Biochemist: The target is a bacterial protein containing a peptidase M15A C-terminal domain, and the design is a 65-residue minibinder.

The target sequence is: MGPDKDLDAWASEGFRYRDLIECGETWTRLRPDNRPRQAATYAAIAALARDVLDPVAKALGQPVLTYGFAGPSLTRDVGGRIAPNLDQHAGHELTARGVPVCPRLGQAVDLHVPGCDARALAALIIDRTPFDRLYLYGPDRPVHVSRGPQETRSVVLMRPAAGRLVPLRLSGLALRRWLQEGQAV

The starting binder is: MERERFTASDEEAFYLELSRLAEAGDEEGIRAAYRRFQERYPDSGLDFDEEFLALLLQSDWSDWR

Where does it sit?

Structural biologist: Its first and third helices lie against the target's strands around V166, P167 and L168, while its tail reaches the target loop bearing R81 and I82. Arginines surround this hydrophobic patch. All structures and effects here come from computer prediction, with nothing measured in a lab. Each step is compared with the template, the best design so far.

Biochemist: Take the replacement W61->L. This tail tryptophan rests against target R81, I82, M158, R164 and L165. Is the variant predicted to be a poorer binder than the template?

Structural biologist: No, a roughly equivalent one, so the template stays. Leucine keeps target R164 and L165 and trades the other partners for P160 and G163. The tail seems able to settle in more than one way.

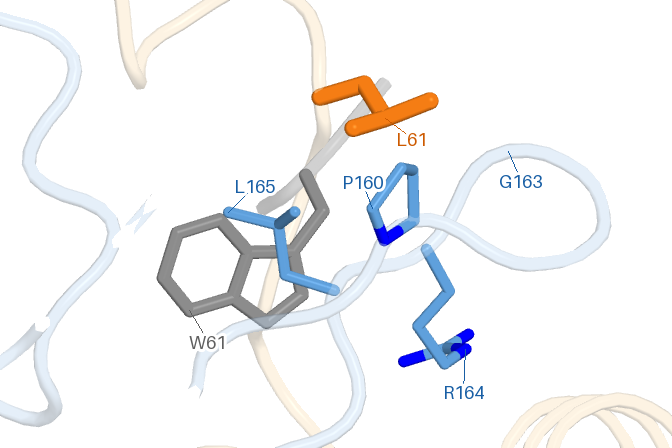
W61->L near target P160, G163, R164 and L165, with the old binder overlaid on the new pose, the old side chain gray, the new one orange and target residues blue. Dashes in these pictures mark polar contacts in a single prediction; the text goes by what most predictions agree on, which may be fewer bonds.

Biochemist: Next is Y15->K + L55->V + S59->M. On the target, the first-helix tyrosine touches R159 and L168, and the third-helix leucine touches L86, Y135, V156, M158 and P167. The loop serine meets target I82 and hydrogen-bonds to the A83 backbone. Would this be expected to raise or lower binding?

Structural biologist: Lower it sharply, most likely, so we keep the template. No reliable bound arrangement emerges, which leaves no new contacts to read. Valine may be too short for leucine's hydrophobic site, and lysine may be repelled by target R159, but the three effects cannot be separated.

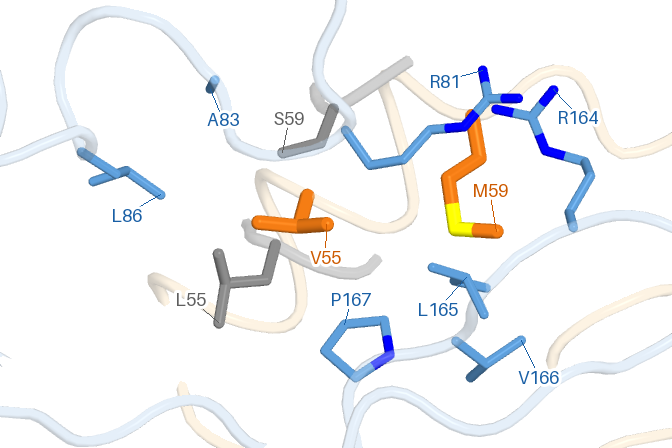
L55->V and S59->M with target R81, A83, L86 and R164 through P167.

Biochemist: F52, in the third helix, lies against target P167 and L168. Should I prioritize F52->N when choosing binders to make?

Structural biologist: Yes, predicted binding rises greatly, and this becomes the template. Asparagine retains target P167 and releases L168. In the binder's first helix, F14 and L18 now reach target L168, and Y15 reaches V166, although binder D49 loses its salt bridge to target R169. My inference is that the bulky ring kept the first helix from settling onto the strand.

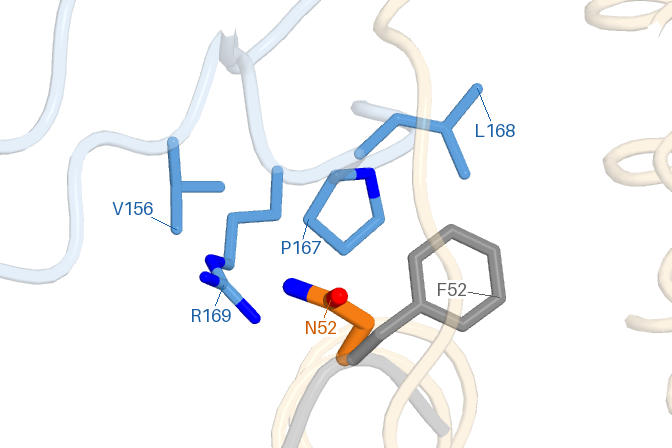
F52->N with target V156, P167, L168 and R169.

Biochemist: Then comes Y15->T + L46->I + Q58->E. Y15 now touches target R159, V166 and L168, loop residue L46 touches target L168 and A174, and third-helix Q58 only grazes target A83 and N85. Does this enhance binding in the model?

Structural biologist: Yes, the predicted gain is large, and all three replacements enter the template. Threonine keeps target V166, isoleucine keeps L168, and glutamate hydrogen-bonds to N85 while leaning on L86. Binder D49 regains its salt bridge to target R169, and binder E11 reaches target L168 as F14 and L18 leave it. The glutamate may anchor the third helix, and its charge suits an arginine-rich surface, but no single replacement can take the credit.

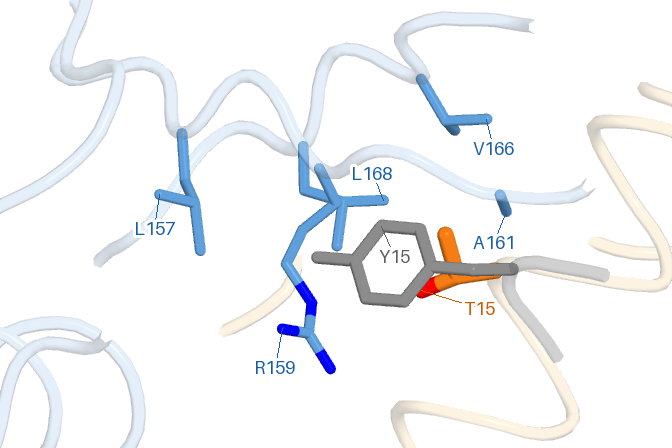
Y15->T with target L157, R159, A161, V166 and L168.

Biochemist: What about L56->K? This third-helix leucine covers target R164, V166 and P167. Is the variant expected to be a poorer binder?

Structural biologist: Yes, plainly poorer in the prediction, so it is dropped. Lysine finds no stable partner, the binder shifts, and its N52 and S59 lose their packing against target V156 and I82, respectively. A positive charge probably fits badly on a hydrophobic patch beside an arginine.

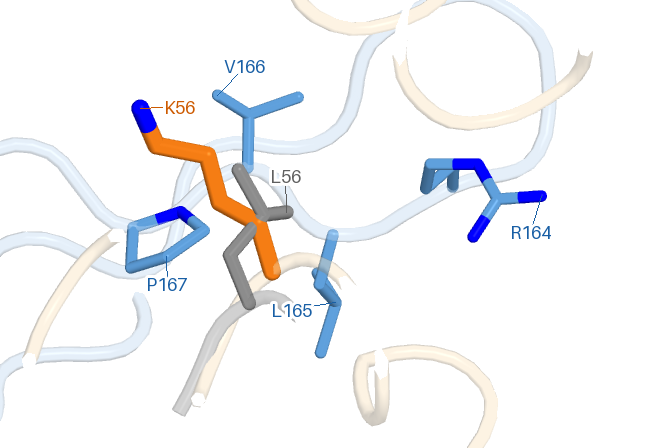
L56->K with target R164, L165, V166 and P167.

Biochemist: Consider W61->L on the current template. The tryptophan now contacts target R81, I82, R164 and L165, and hydrogen-bonds to the L165 backbone. Would you expect binding to rise or fall?

Structural biologist: Neither, it would likely stay about level, and the template keeps tryptophan. Leucine touches target R81, L165 and P167, and its own backbone bonds to that of L165. With the same result in two backgrounds, the aromatic ring looks dispensable.

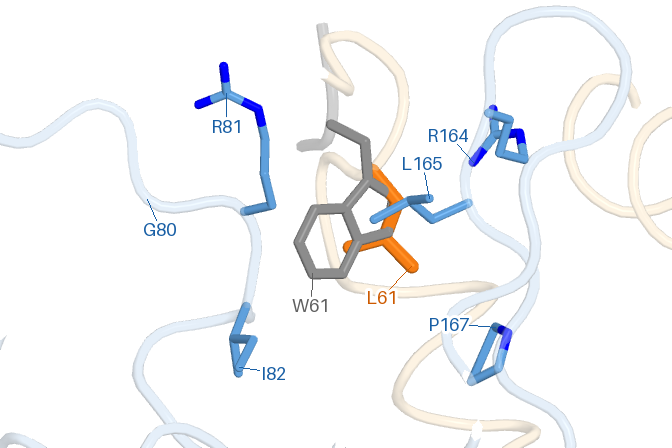
W61->L with target G80, R81, I82, R164, L165 and P167.

Biochemist: Now A22->P + D47->S + E58->D. First-helix A22 touches target R164. Loop residue D47 packs and pairs backbones with target R169, and hydrogen-bonds to S171. E58 holds target N85 and L86. Should I prioritize this one?

Structural biologist: No, predicted binding clearly falls, and the template stands. Proline still touches target R164. Serine keeps only the backbone bond to R169, and the shorter aspartate merely brushes target A83 and P84. Lost polar contacts could be responsible, as could proline straining the helix.

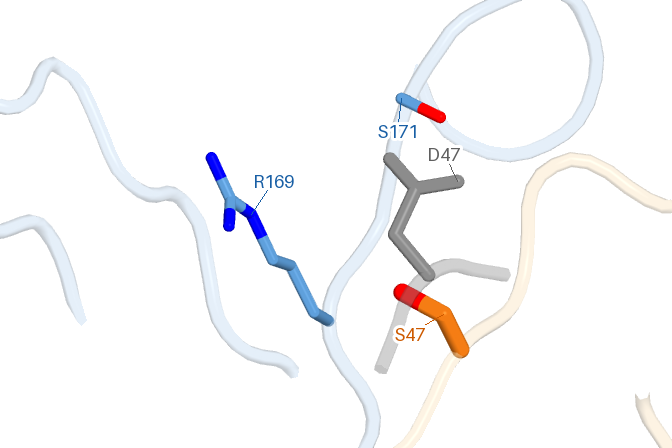
D47->S with target R169 and S171.

Biochemist: Take L18->F + E58->R + S59->F. First-helix L18 sits on target V166, E58 engages target N85 and L86, and S59 engages target I82 and the A83 backbone. Does the variant enhance predicted binding?

Structural biologist: No, it reduces it severely, so nothing carries forward. F18 stays on target V166, but R58 hardly reaches target A83, and F59 contacts target L165 instead of the loop. Both hydrogen bonds to that loop are gone, and an acid has become a base near a positive surface. Either might matter, though the phenylalanine at 18 could also contribute.

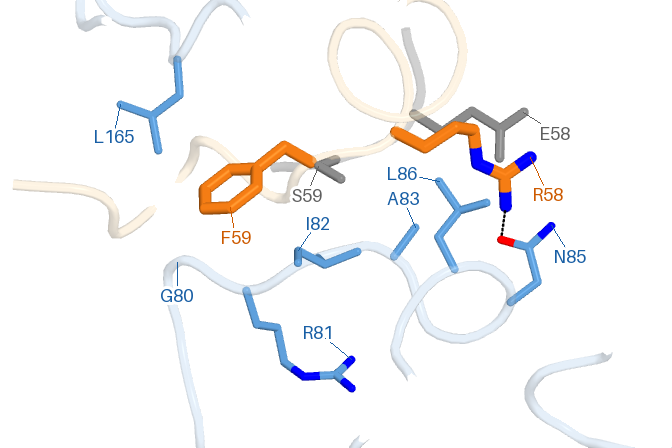
S59->F and E58->R with target G80 through A83, N85, L86 and L165.

Biochemist: Next, E12->G + E23->G + R65->M. In the first helix, E12 grazes target R159 and E23 forms a salt bridge with target R164. Terminal R65 just brushes target R141. Is this a poorer binder by prediction?

Structural biologist: No, it comes out about equivalent, and the template is unchanged. The glycines make only glancing contact, while methionine settles on target P160, G163, R164 and L165. Perhaps the salt bridge contributes little, or the new packing offsets its loss.

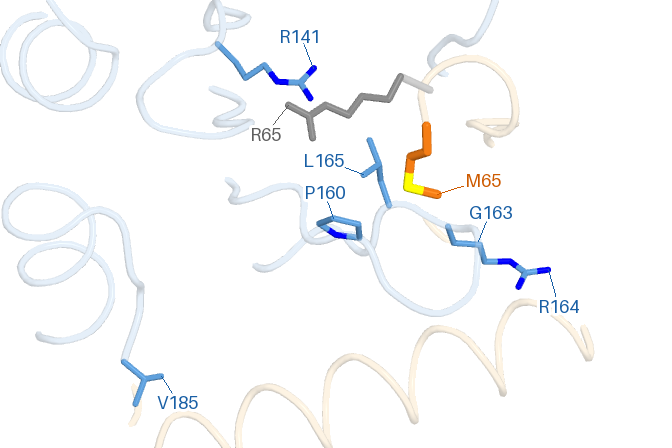
R65->M with target R141, P160, G163, R164, L165 and V185.

Biochemist: How about L16->H + D43->A + I46->T? First-helix L16 skims target A161 and A162, loop residue D43 skims target L173, and I46 rests on target L168. Would binding be expected to go up or down?

Structural biologist: Far down, most likely, so these are left behind. Histidine packs against target A161, alanine has no lasting contact, and threonine still meets target L168. Binder R5 comes near target R177, a like charge, and binder L55 loses target I82. A polar threonine may cover L168 poorly, but these contacts do not fully explain so large a drop.

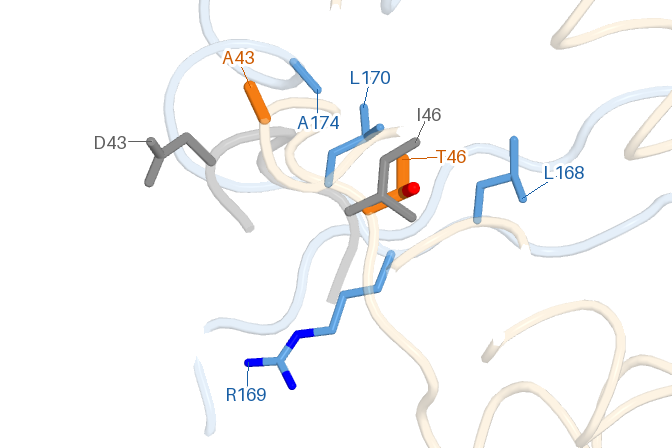
I46->T and D43->A with target L168, R169, L170 and A174.

Biochemist: First-helix E11 forms a salt bridge with target R159 and touches L168. Does E11->V deserve priority?

Structural biologist: Not particularly. Predicted binding is much the same, so glutamate stays. Valine packs against target R159 and V185, and binder F6 picks up target L173 and A174. Hydrophobic contact may be standing in for the charge pair.

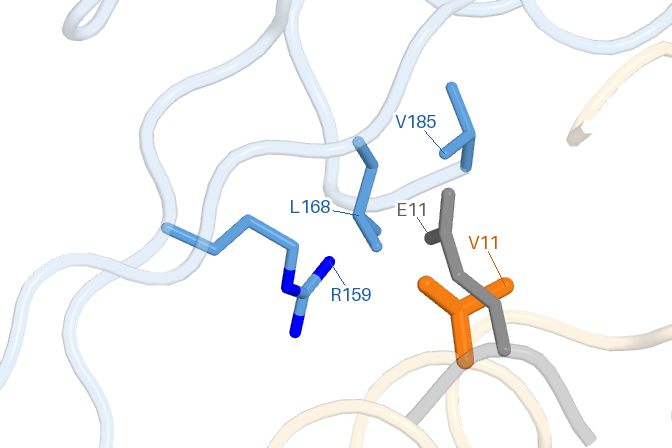
E11->V with target R159, L168 and V185.

Biochemist: S19, also in the first helix, touches target A161 and hydrogen-bonds to its backbone. Does S19->A enhance modelled binding?

Structural biologist: No, the prediction is essentially unaltered, and we retain serine. Alanine lies against target A161 and R164 without that bond, suggesting the hydroxyl is optional.

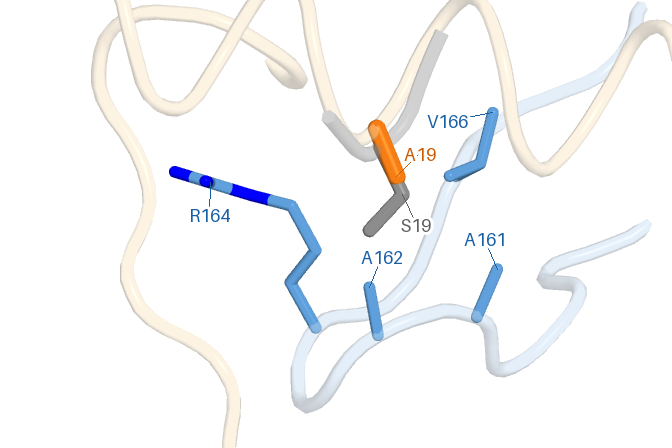
S19->A with target A161, A162, R164 and V166.

Biochemist: First-helix R20 has no persistent contact with the target. Is R20->K predicted to bind more poorly?

Structural biologist: No, about equally, and the template remains. Lysine finds no regular partner either. Keeping the charge at a position outside the interface presumably changes little.

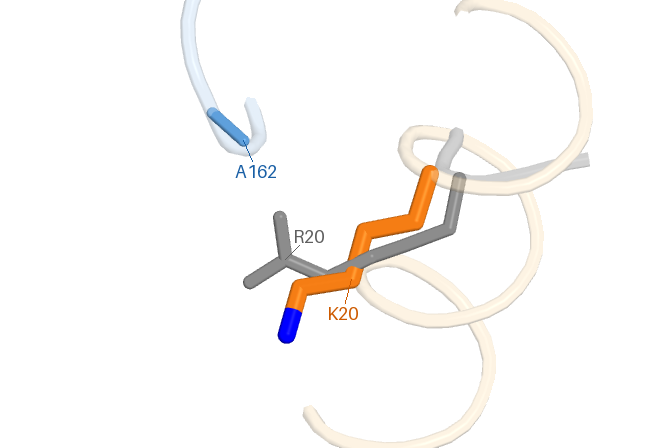
R20->K with target A162.

Biochemist: Consider F6->I + S19->R + L56->F. Loop residue F6 has no stable target contact, S19 bonds to the backbone of target A161, and L56 covers target R164, V166 and P167. Should I expect higher or lower binding?

Structural biologist: Neither, it would likely be similar, so the template holds. Isoleucine grazes target L173 and R177. Arginine bonds to the backbones of target A161 and A162, and phenylalanine keeps target V166 and P167. Unlike lysine, a ring at 56 seems to preserve the hydrophobic cover, although gains and losses among the three could cancel.

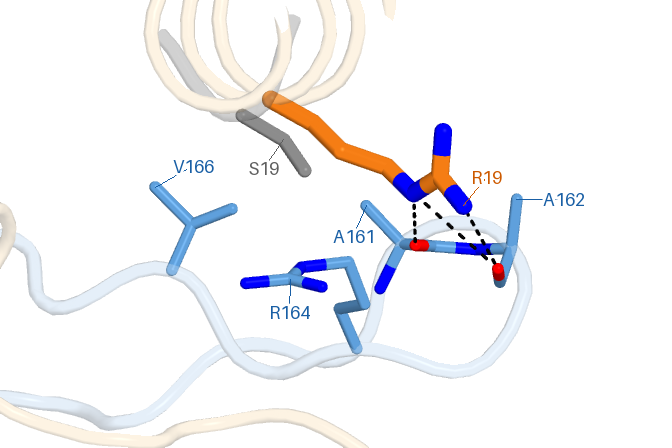
S19->R with target A161, A162, R164 and V166.

Biochemist: E11->Q removes the charge from the residue that pairs with target R159 and touches L168. Should I prioritize it?

Structural biologist: There is no particular reason to, since predicted binding hardly moves, and it is not adopted. Glutamine keeps target L168 without the salt bridge, while binder F6 gains contact with target R177. As with valine, the charge appears unnecessary.

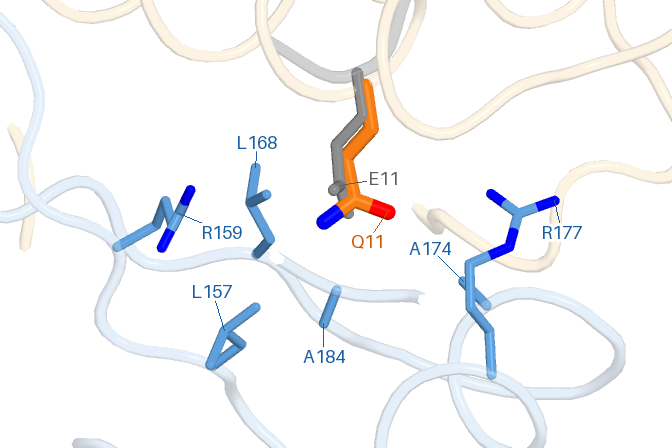
E11->Q with target L157, R159, L168, A174, R177 and A184.

Biochemist: Which design is best overall?

Structural biologist: The one carrying Y15->T + L46->I + F52->N + Q58->E. It is predicted to bind far better than the start, with a confidently modelled interface.

Its sequence is: MERERFTASDEEAFTLELSRLAEAGDEEGIRAAYRRFQERYPDSGIDFDEENLALLLESDWSDWR

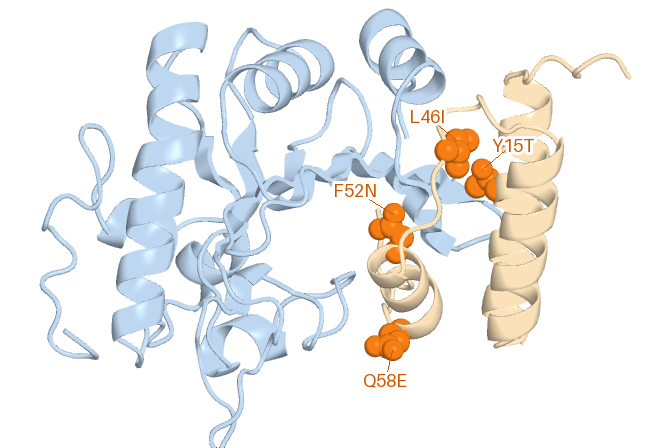
The whole final complex, with the target pale blue, the binder pale orange and side chains that differ from the start as orange spheres.

Biochemist: So what does this target want from a binder?

Structural biologist: The predictions favor hydrophobic cover with polar anchors around it. Binder L56 covers target V166 and P167, I46 covers L168, and L55 lies against I82, L86, Y135 and P167. At binder position 52, asparagine is strongly preferred to phenylalanine, and in the final model it hydrogen-bonds to target R133. Threonine at binder 15 rests on target V166, though it arrives with other replacements.

Among the anchors, binder D47, D49 and E51 engage target R169, R133 and R104, while binder E58 and S59 hydrogen-bond to target N85 and A83. Binder positions 11, 19, 20 and 61 look tolerant of the replacements tried.

The predictions argue against lysine at binder 56. With less certainty, because these come in groups, they also argue against shortening L55, making I46 polar, putting proline at 22, giving up D47, shortening E58 or reversing its charge, and placing a bulky residue at 59.